Substitutions in a nanobody against a Kyanoviridae Fe2OG dioxygenase domain

The target is an Fe2OG dioxygenase domain-containing protein from Kyanoviridae.

Target sequence: MIHDPEFSELIAKMQEKVGAKECYRARCDMTLYNPKGYRHDFHTDAKQPHRVCIYYVNDSDGDTIIMGEDNSIHRVTPKANKMITFNGKHLHTGHSPQLHKCRILINANYSLN

Starting nanobody, numbered sequentially along the chain: QVQLQESGGGLVQAGGSLRLSCATSTHLKSSYTVAWFRQAPGKEREFVAVLEFGEGITDYANSVKNRFTISRDNAKNTVYLQMNSLKPEDTAVYYCAAMRLVIIVTDSDDFDNWGQGTQVTVSS

In silico complex, binder last:
């Protein structure tokens, strides 16, 4: 279970790691098991320029899917304590897990420096 | 598909330095990420360092932080790993890996292109 102090400490640690001056927002997302494998629509988190950091709380098969500038598709498998970061201009989405109960992650948006 | 070739490995005394190179078959524009991994005999491949080409953000395994530096030379299509203060436990085959996305990841399963590896041996 993530406590508020642990959440705040993680957001600050990720901010320091990417050298960002400002955190625009942060949230914890939970996606539940779906045997049919629902995928959300591709999106960006904000219209303003930003950096995305995602920290995975648990192992899951609900992949994060990121579209490259050449429309290539890249999948990132959630693993506990794994962090990724990318420029927020990339369209991305998540897939519901088909083999795990849930997919829990922390998503933060930071300033670009 | 981009091809990667590591070079610069060899035998070095503990406390010494070595620079590995990862040459690419074509220029890797700002849309790539390159990382170094290493594997000692009988052990799993482990993350060493990563550089994303967009903003130049890097990350390092704790075991090599402040001793190793990842960098690139845009003109030469080459990514380097400068290894200082080498220890016997740094002995491994070193691999470079790449993916066509500007992203910091440290999991070998997320990389889709790999070099053949170069041996680094650090003697006591």
């Amino acid at each position: 279970m993530i406590h508020d102090p642990e959440f705040s400490e993680l957001i600050a640690k990720m901010q320091e790691k990417v050298g960002a001056k400002e955190c625009y927002r942060a949230r914890c997302d939970m996606t539940l098991y779906n045997p049919k494998g629902y995928r959300h629509d591709f999106h960006t988190d904000a219209k303003q320029p930003h950096r995305v950091c995602i920290y995975y709380v648990n192992d899951s098969d609900g992949d994060t899917i990121i579209m490259g500038e050449d429309n290539s598709i890249h999948r990132v498998t959630p693993k506990a304590n794994k962090m990724i970061t990318f420029n927020g201009k990339h369209l991305h989405t998540g897939h519901s897990p088909q083999l795990h109960k849930c997919r829990i992650l922390i998503n933060a948006n930071y300033s670009l420096n | 598909q981009v091809q990667l070739q590591e070079s610069g490995g060899g035998l070095v005394q503990a406390g010494g330095s070595l620079r590995l190179s990862c040459a690419t078959s074509t220029h890797l524009k700002s849309s790539y990420t390159v990382a170094w991994f290493r594997q000692a005999p009988g052990k799993e491949r482990e993350f060493v360092a990563v550089l994303e080409f967009g903003e130049g953000i890097t990350d390092y395994a704790n075991s090599v932080k402040n001793r190793f530096t990842i960098s690139r030379d845009n003109a030469k299509n080459t990514v380097y790993l400068q290894m200082n203060s080498l220890k016997p436990e740094d002995t491994a085959v070193y691999y470079c890996a790449a993916m066509r996305l500007v992203i910091i990841v440290t999991d070998s399963d997320d990389f889709d292109n790999w070099g053949q590896g170069t041996q680094v041996t650090v003697s006591s």

All structures and binding changes here are computed predictions, not lab measurements.

Round 1. Here's my read on D59E+L101W: a large predicted loss in affinity. In the starting binder, D59 in CDR2 forms a salt bridge with target K17, and L101 in CDR3 rests against target I66, H74 and H90. Both replacements are bigger and may fit poorly, but the variant has no reliable pose, so I can't divide the blame.

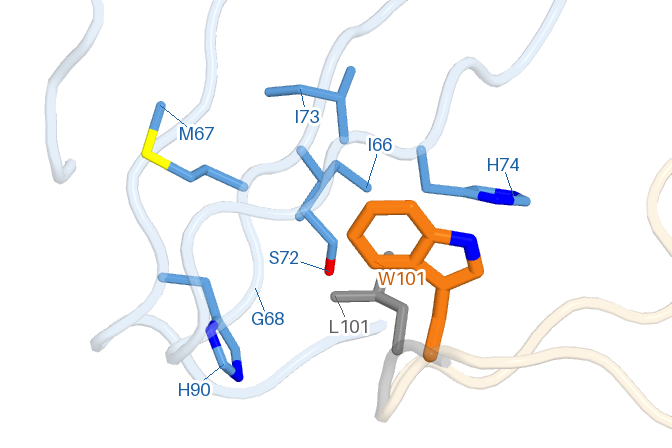
L101W near target I66, H74 and H90, with the old side chain gray, the new one orange and target residues blue. Throughout, dashed lines are the polar contacts of just the one model drawn; some don't hold up in repeat predictions, and the text doesn't count them.

Round 2. Carrying I103N, the binder is predicted to be weaker than the starting design. I103 in CDR3 lies against target I84 and F86, a hydrophobic patch on a strand surface. The variant can't be placed with confidence, but a polar amide is plausibly a poor partner for that patch.

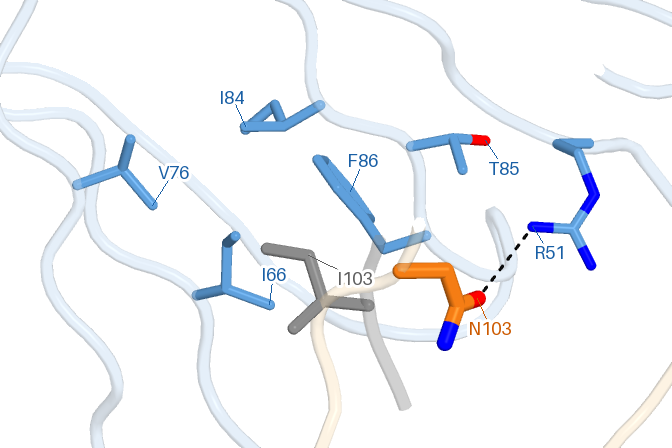
I103N near target I66, I84 and F86.

Round 3. After R100F+D110L, the predicted affinity is much lower. In CDR3, R100 pairs with target D70 and makes a backbone hydrogen bond to target H74, while D110 pairs with target K82. Hydrophobic replacements can't supply those salt bridges, a likely cost, though no dependable pose emerges.

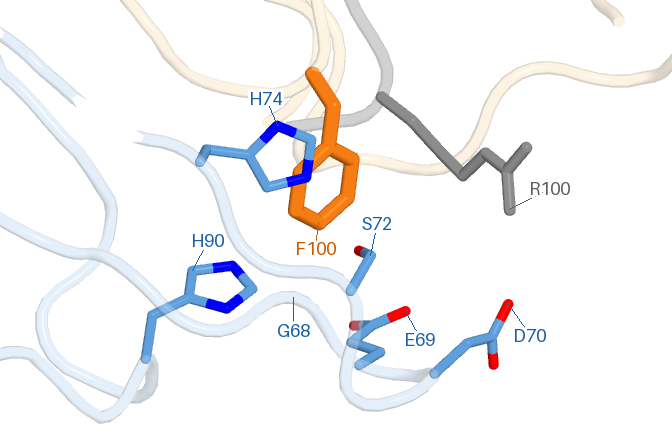
R100F near target D70, S72 and H74.

Round 4. Predicted affinity after D59Y+R100I stands below that of the starting design. This removes the charges facing target K17 and D70. The new pose is uncertain, and either substitution could be responsible.

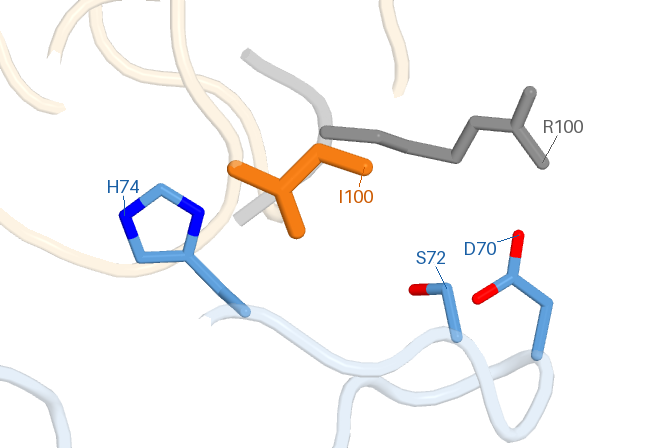
R100I near target D70, S72 and H74.

Round 5. My read on V102T is a large predicted gain in affinity. V102 in CDR3 only grazes target T85, F86, N87 and H90. Threonine has nearly the same shape but swaps a methyl for a hydroxyl, and it hydrogen bonds to target H90. That added bond, with no added bulk, probably explains the gain. This becomes the best design so far.

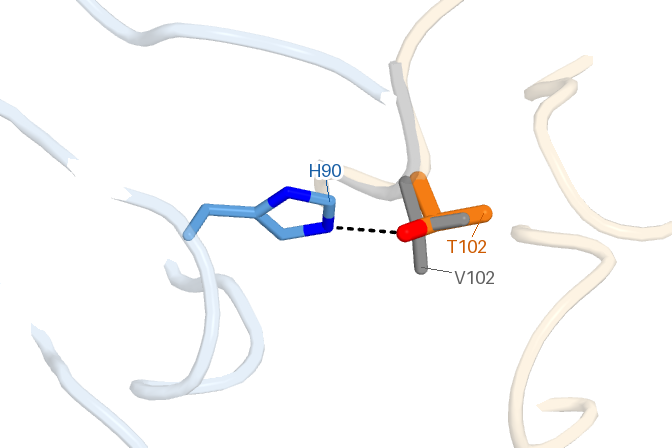
V102T beside target H90.

Round 6. With L101G+T102N, the binder is expected to bind more tightly than the best design so far. G101 gives up leucine's packing and just brushes target S72 and H74. N102 trades the H90 hydrogen bond for one to the backbone of target E69, and nestles against target G68, E69 and H90.

In CDR1, S30 gains a hydrogen bond to target E69 and S31 meets target D70, while E55 in CDR2 settles against target N87. Binder R100 loses its salt bridge and its bond to target H74. Glycine's flexibility may let the loop reseat, but the substitutions aren't tested separately. Both carry forward.

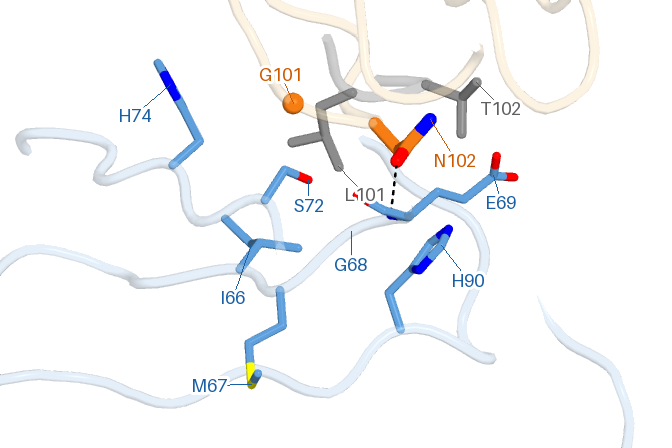
L101G+T102N near target G68, E69, H74 and H90.

Round 7. After G54D, the modelled affinity is far lower. G54 in CDR2 sits at the fringe of target E69. Aspartate gains a salt bridge with target K89, but also presses a negative charge against E69. Binder S31 loses contact with target E69, and binder N102 with target G68. Repulsion and crowding seem to outweigh the new pairing.

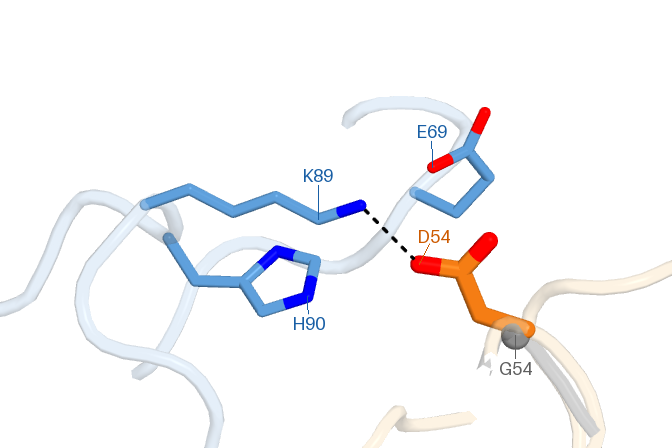
G54D near target E69, K89 and H90.

Round 8. Expected affinity after N102D+D107T stands well below that of the best design so far. D102 loses the backbone bond to target E69, and binder S30 and S31 lose contacts with target E69 and D70, perhaps because an acid is unwelcome there. T107 in CDR3 still touches target K82 but lacks aspartate's salt bridges to K79 and K82. Either loss could matter.

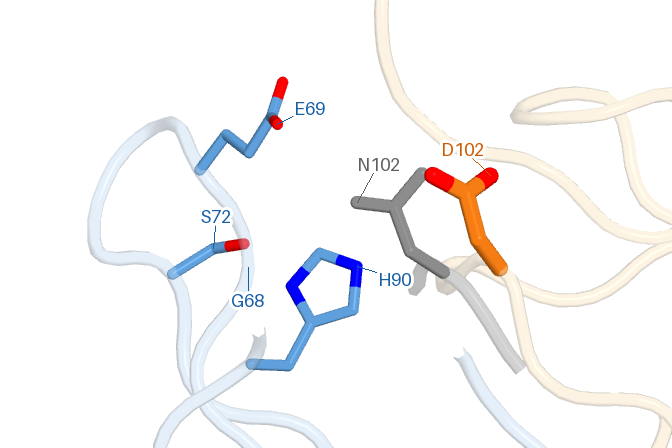
N102D near target G68, E69 and H90.

Round 9. I read R100I+I103Y as a large predicted drop in affinity. By now R100 hydrogen bonds to the backbone of target D70 and leans on target S72, and I103 fits against target I66, H74 and I84. Isoleucine has no side-chain donor and tyrosine may be too bulky, but without a trustworthy pose those are guesses.

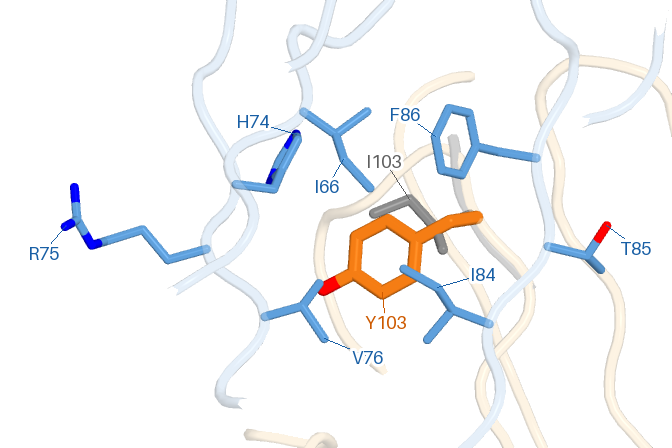
I103Y near target I66, H74 and I84.

Round 10. Carrying R100T+D110H, the binder is predicted to be much weaker than the best design so far. T100 makes a backbone hydrogen bond to target H74 in place of arginine's contacts. H110 hydrogen bonds to target H74 and K82 and touches V76, but the K82 salt bridge is gone. Binder E55 also loses its bond to target N87 and ends up near the like-charged target E69. The new bonds apparently don't compensate.

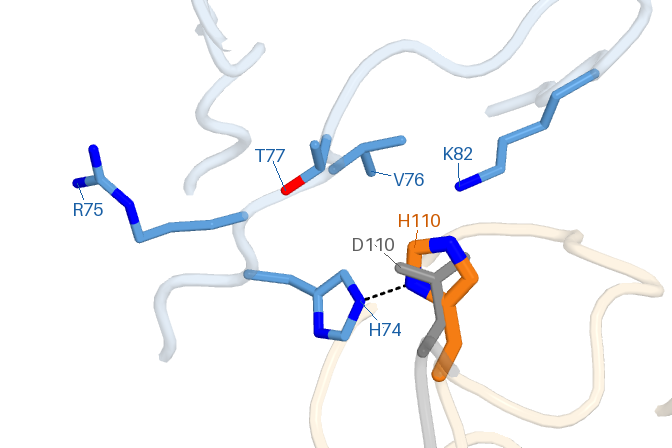
D110H near target H74, V76 and K82.

Round 11. After K29H+D110Q, the computed affinity is sharply lower. K29 in CDR1 rests on target D70, and D110 pairs with target K82. Glutamine stays polar but loses the charge, which may be the problem, though the pose is unresolved and K29H could contribute.

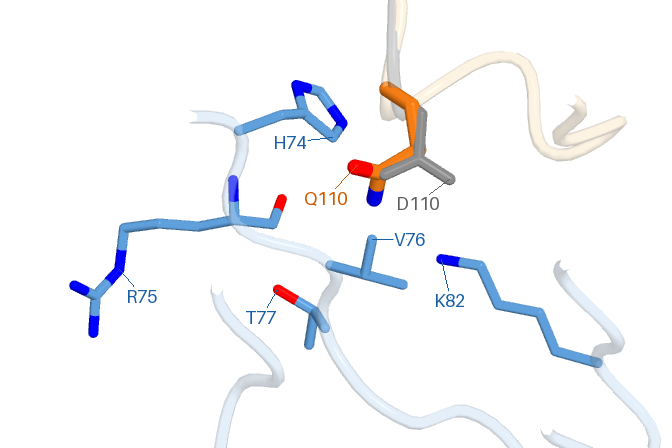
D110Q laid onto the earlier design's pose, near target H74 and K82.

Round 12. Predicted affinity after D107S stands far below that of the best design so far. Serine makes only glancing contact with target K82, and the salt bridges to target K79 and K82 disappear. Binder S31 and N102 also slip off target D70 and G68, respectively. As a lone substitution, this is good evidence that the aspartate helps anchor CDR3.

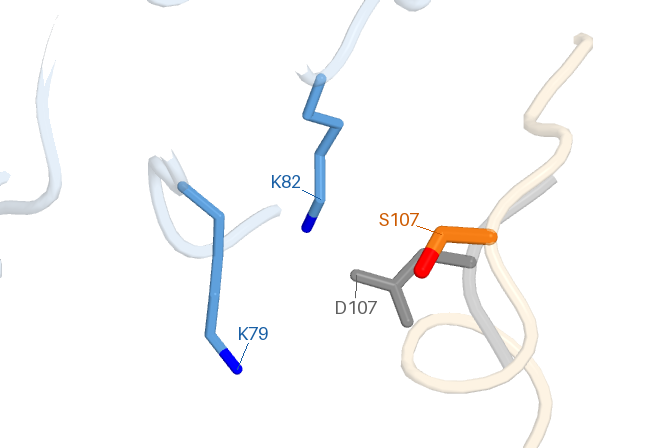
D107S near target K79 and K82.

Round 13. My read on R100L+D110W is a large predicted loss in affinity. Leucine can't donate arginine's hydrogen bond to the target D70 backbone, and tryptophan can't form a salt bridge with target K82. No convincing pose results, so their separate effects are unknown.

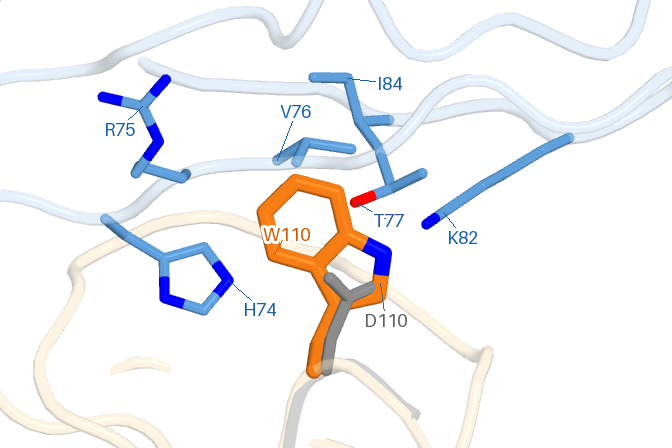
D110W laid onto the earlier design's pose, near target H74, V76 and K82.

Round 14. With S31T, the binder is expected to be weaker than the best design so far. T31 still touches target E69 and D70 but loses serine's hydrogen bond to D70, perhaps because the extra methyl misaligns the hydroxyl. Binder R100 reverts to its original salt bridge with target D70, while N102 loses target G68 and D107 loses its salt bridge to target K82.

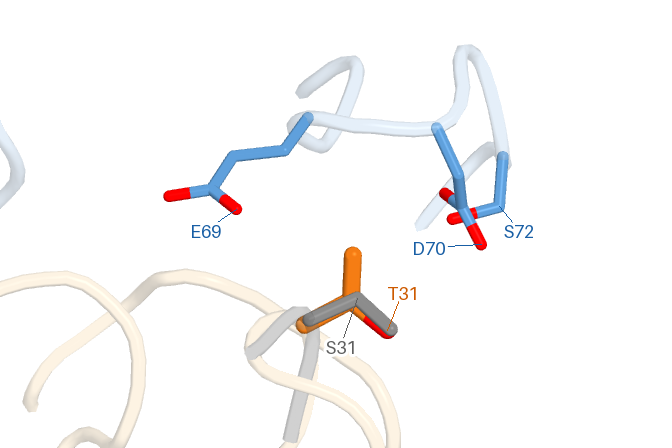
S31T near target E69, D70 and S72.

Round 15. After I57V+I104V, the predicted affinity is higher. V57 in CDR2 sits against target R51, which I57 was only skimming. V104 in CDR3 loses some packing on target T85 but keeps the backbone-to-backbone hydrogen bond with it. The shorter side chains may seat more easily, though these small contact changes don't fully explain the gain or say which substitution earns it. Both carry forward.

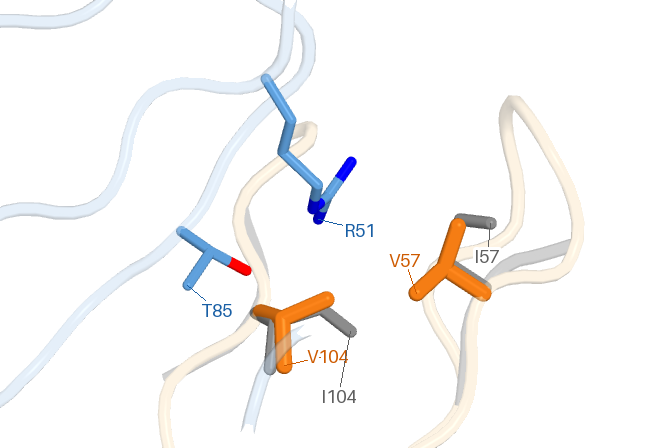
I57V+I104V beside target R51 and T85.

Round 16. Modelled affinity after D110F stands well below that of the best design so far. D110 now hydrogen bonds to target H74 as well as pairing with target K82, and phenylalanine can do neither. The variant has no reliable pose. Here the change at 110 is isolated, suggesting that losing this aspartate also hurt in the earlier pairs.

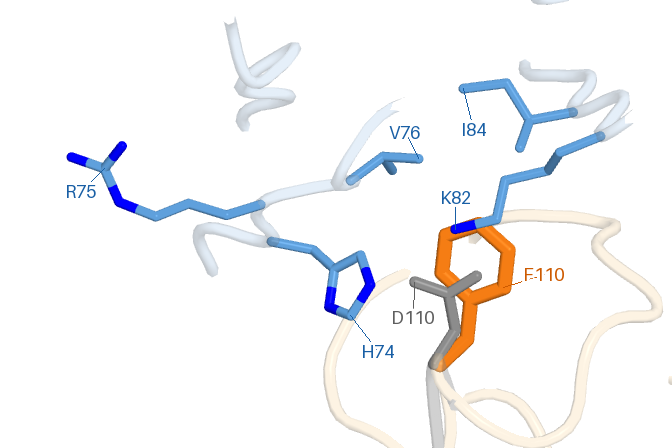
D110F laid onto the earlier design's pose, near target H74 and K82.

Round 17. I read I103L+D107T as a large predicted loss in affinity. Leucine stays hydrophobic but presents different branching to target I66, H74 and I84, and threonine drops the charge facing target K79 and K82. The pose is uncertain. Given round 12, D107T might account for the loss alone, so this says little about leucine.

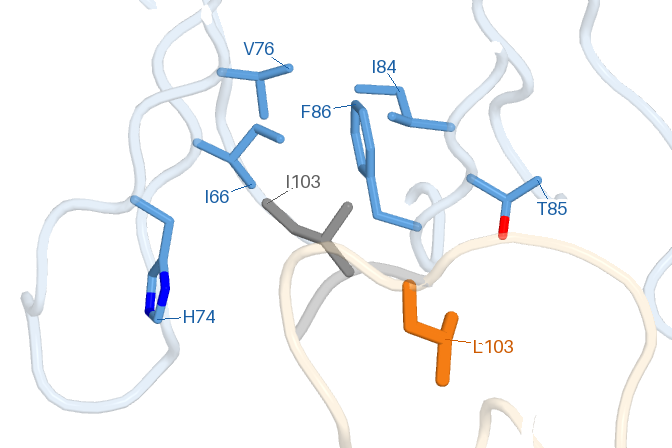
I103L near target I66, H74 and I84.

Round 18. Carrying S30G+D109R, the binder is predicted to be far weaker than the best design so far. G30 loses the hydrogen bond to target E69, and neighboring S31 lets go of target E69 and D70. In CDR3, R109 puts a positive charge against target K79, where aspartate had a salt bridge. Both changes look unfavorable.

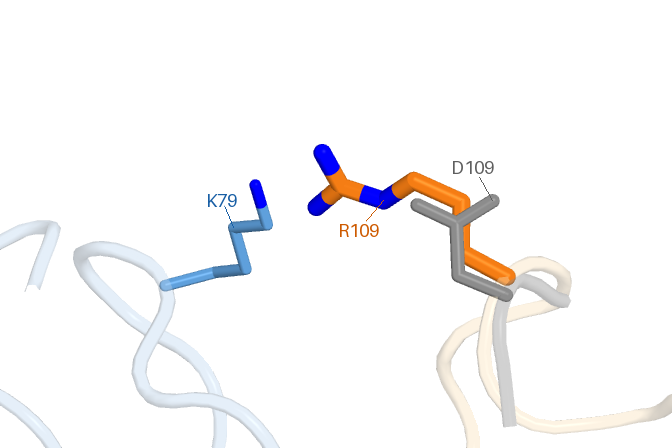
D109R beside target K79.

Round 19. After S31F+D107E, the expected affinity is much lower. F31 touches target D70 but loses the hydrogen bond to it and the contact with target E69. E107 keeps the salt bridge to target K79 but not to K82, and binder D109 loses its own to K79. Binder R100 regains its D70 salt bridge as N102 leaves target G68. Glutamate may be too long here, but phenylalanine could equally be the cause.

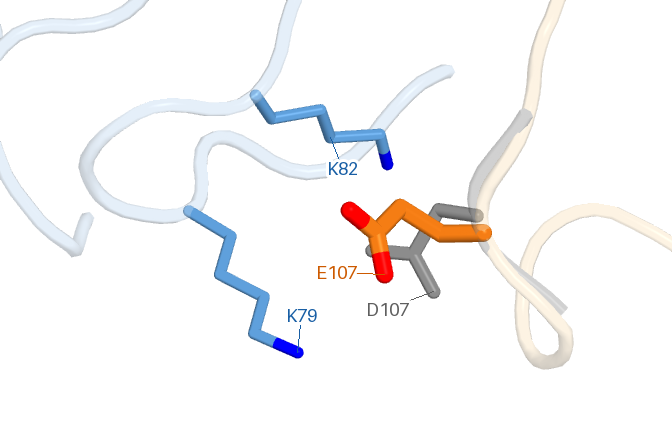
D107E near target K79 and K82.

The best design overall comes from round 15 and carries I57V+L101G+V102N+I104V. It has a confidently modelled interface and is predicted to bind much more strongly than the start.

Final sequence: QVQLQESGGGLVQAGGSLRLSCATSTHLKSSYTVAWFRQAPGKEREFVAVLEFGEGVTDYANSVKNRFTISRDNAKNTVYLQMNSLKPEDTAVYYCAAMRGNIVVTDSDDFDNWGQGTQVTVSS

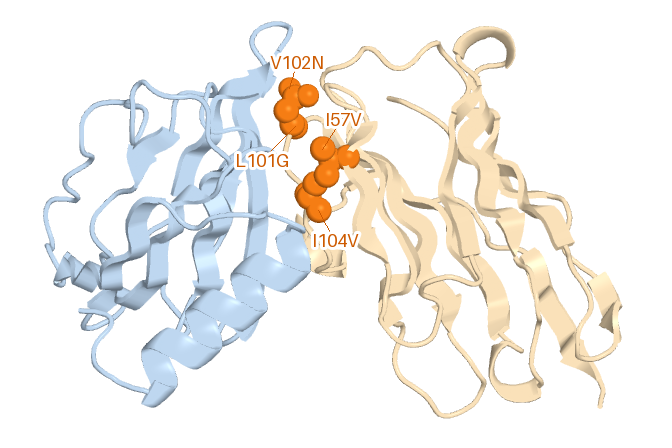
The final complex, with the target pale blue, the binder pale orange and side chains that differ from the start as orange spheres.

So what does this target want? The predictions favor a CDR3 that is hydrophobic along the target's strands and acidic beside its lysines. Binder I103 and V105 cover the patch around target I84, and V104 bonds backbone to backbone with target T85. Aspartates at binder 107, 109 and 110 meet target K79 and K82, with the clearest evidence for 107 and 110.

Near target E69, D70 and H90, the predictions favor small, neutral hydrogen bonders: serines at binder 30 and 31, and threonine at 102 or, better, asparagine together with G101. Binder R100 is worth keeping, though it is never changed alone, and its salt bridge to target D70 appears dispensable. In CDR2, the favored design has E55 and V57 against target R51, and D59 paired with target K17.

The predictions argue against adding acids near target E69, putting a positive charge by target K79, enlarging binder S31, making binder 103 polar, or neutralizing the aspartates that face target K82.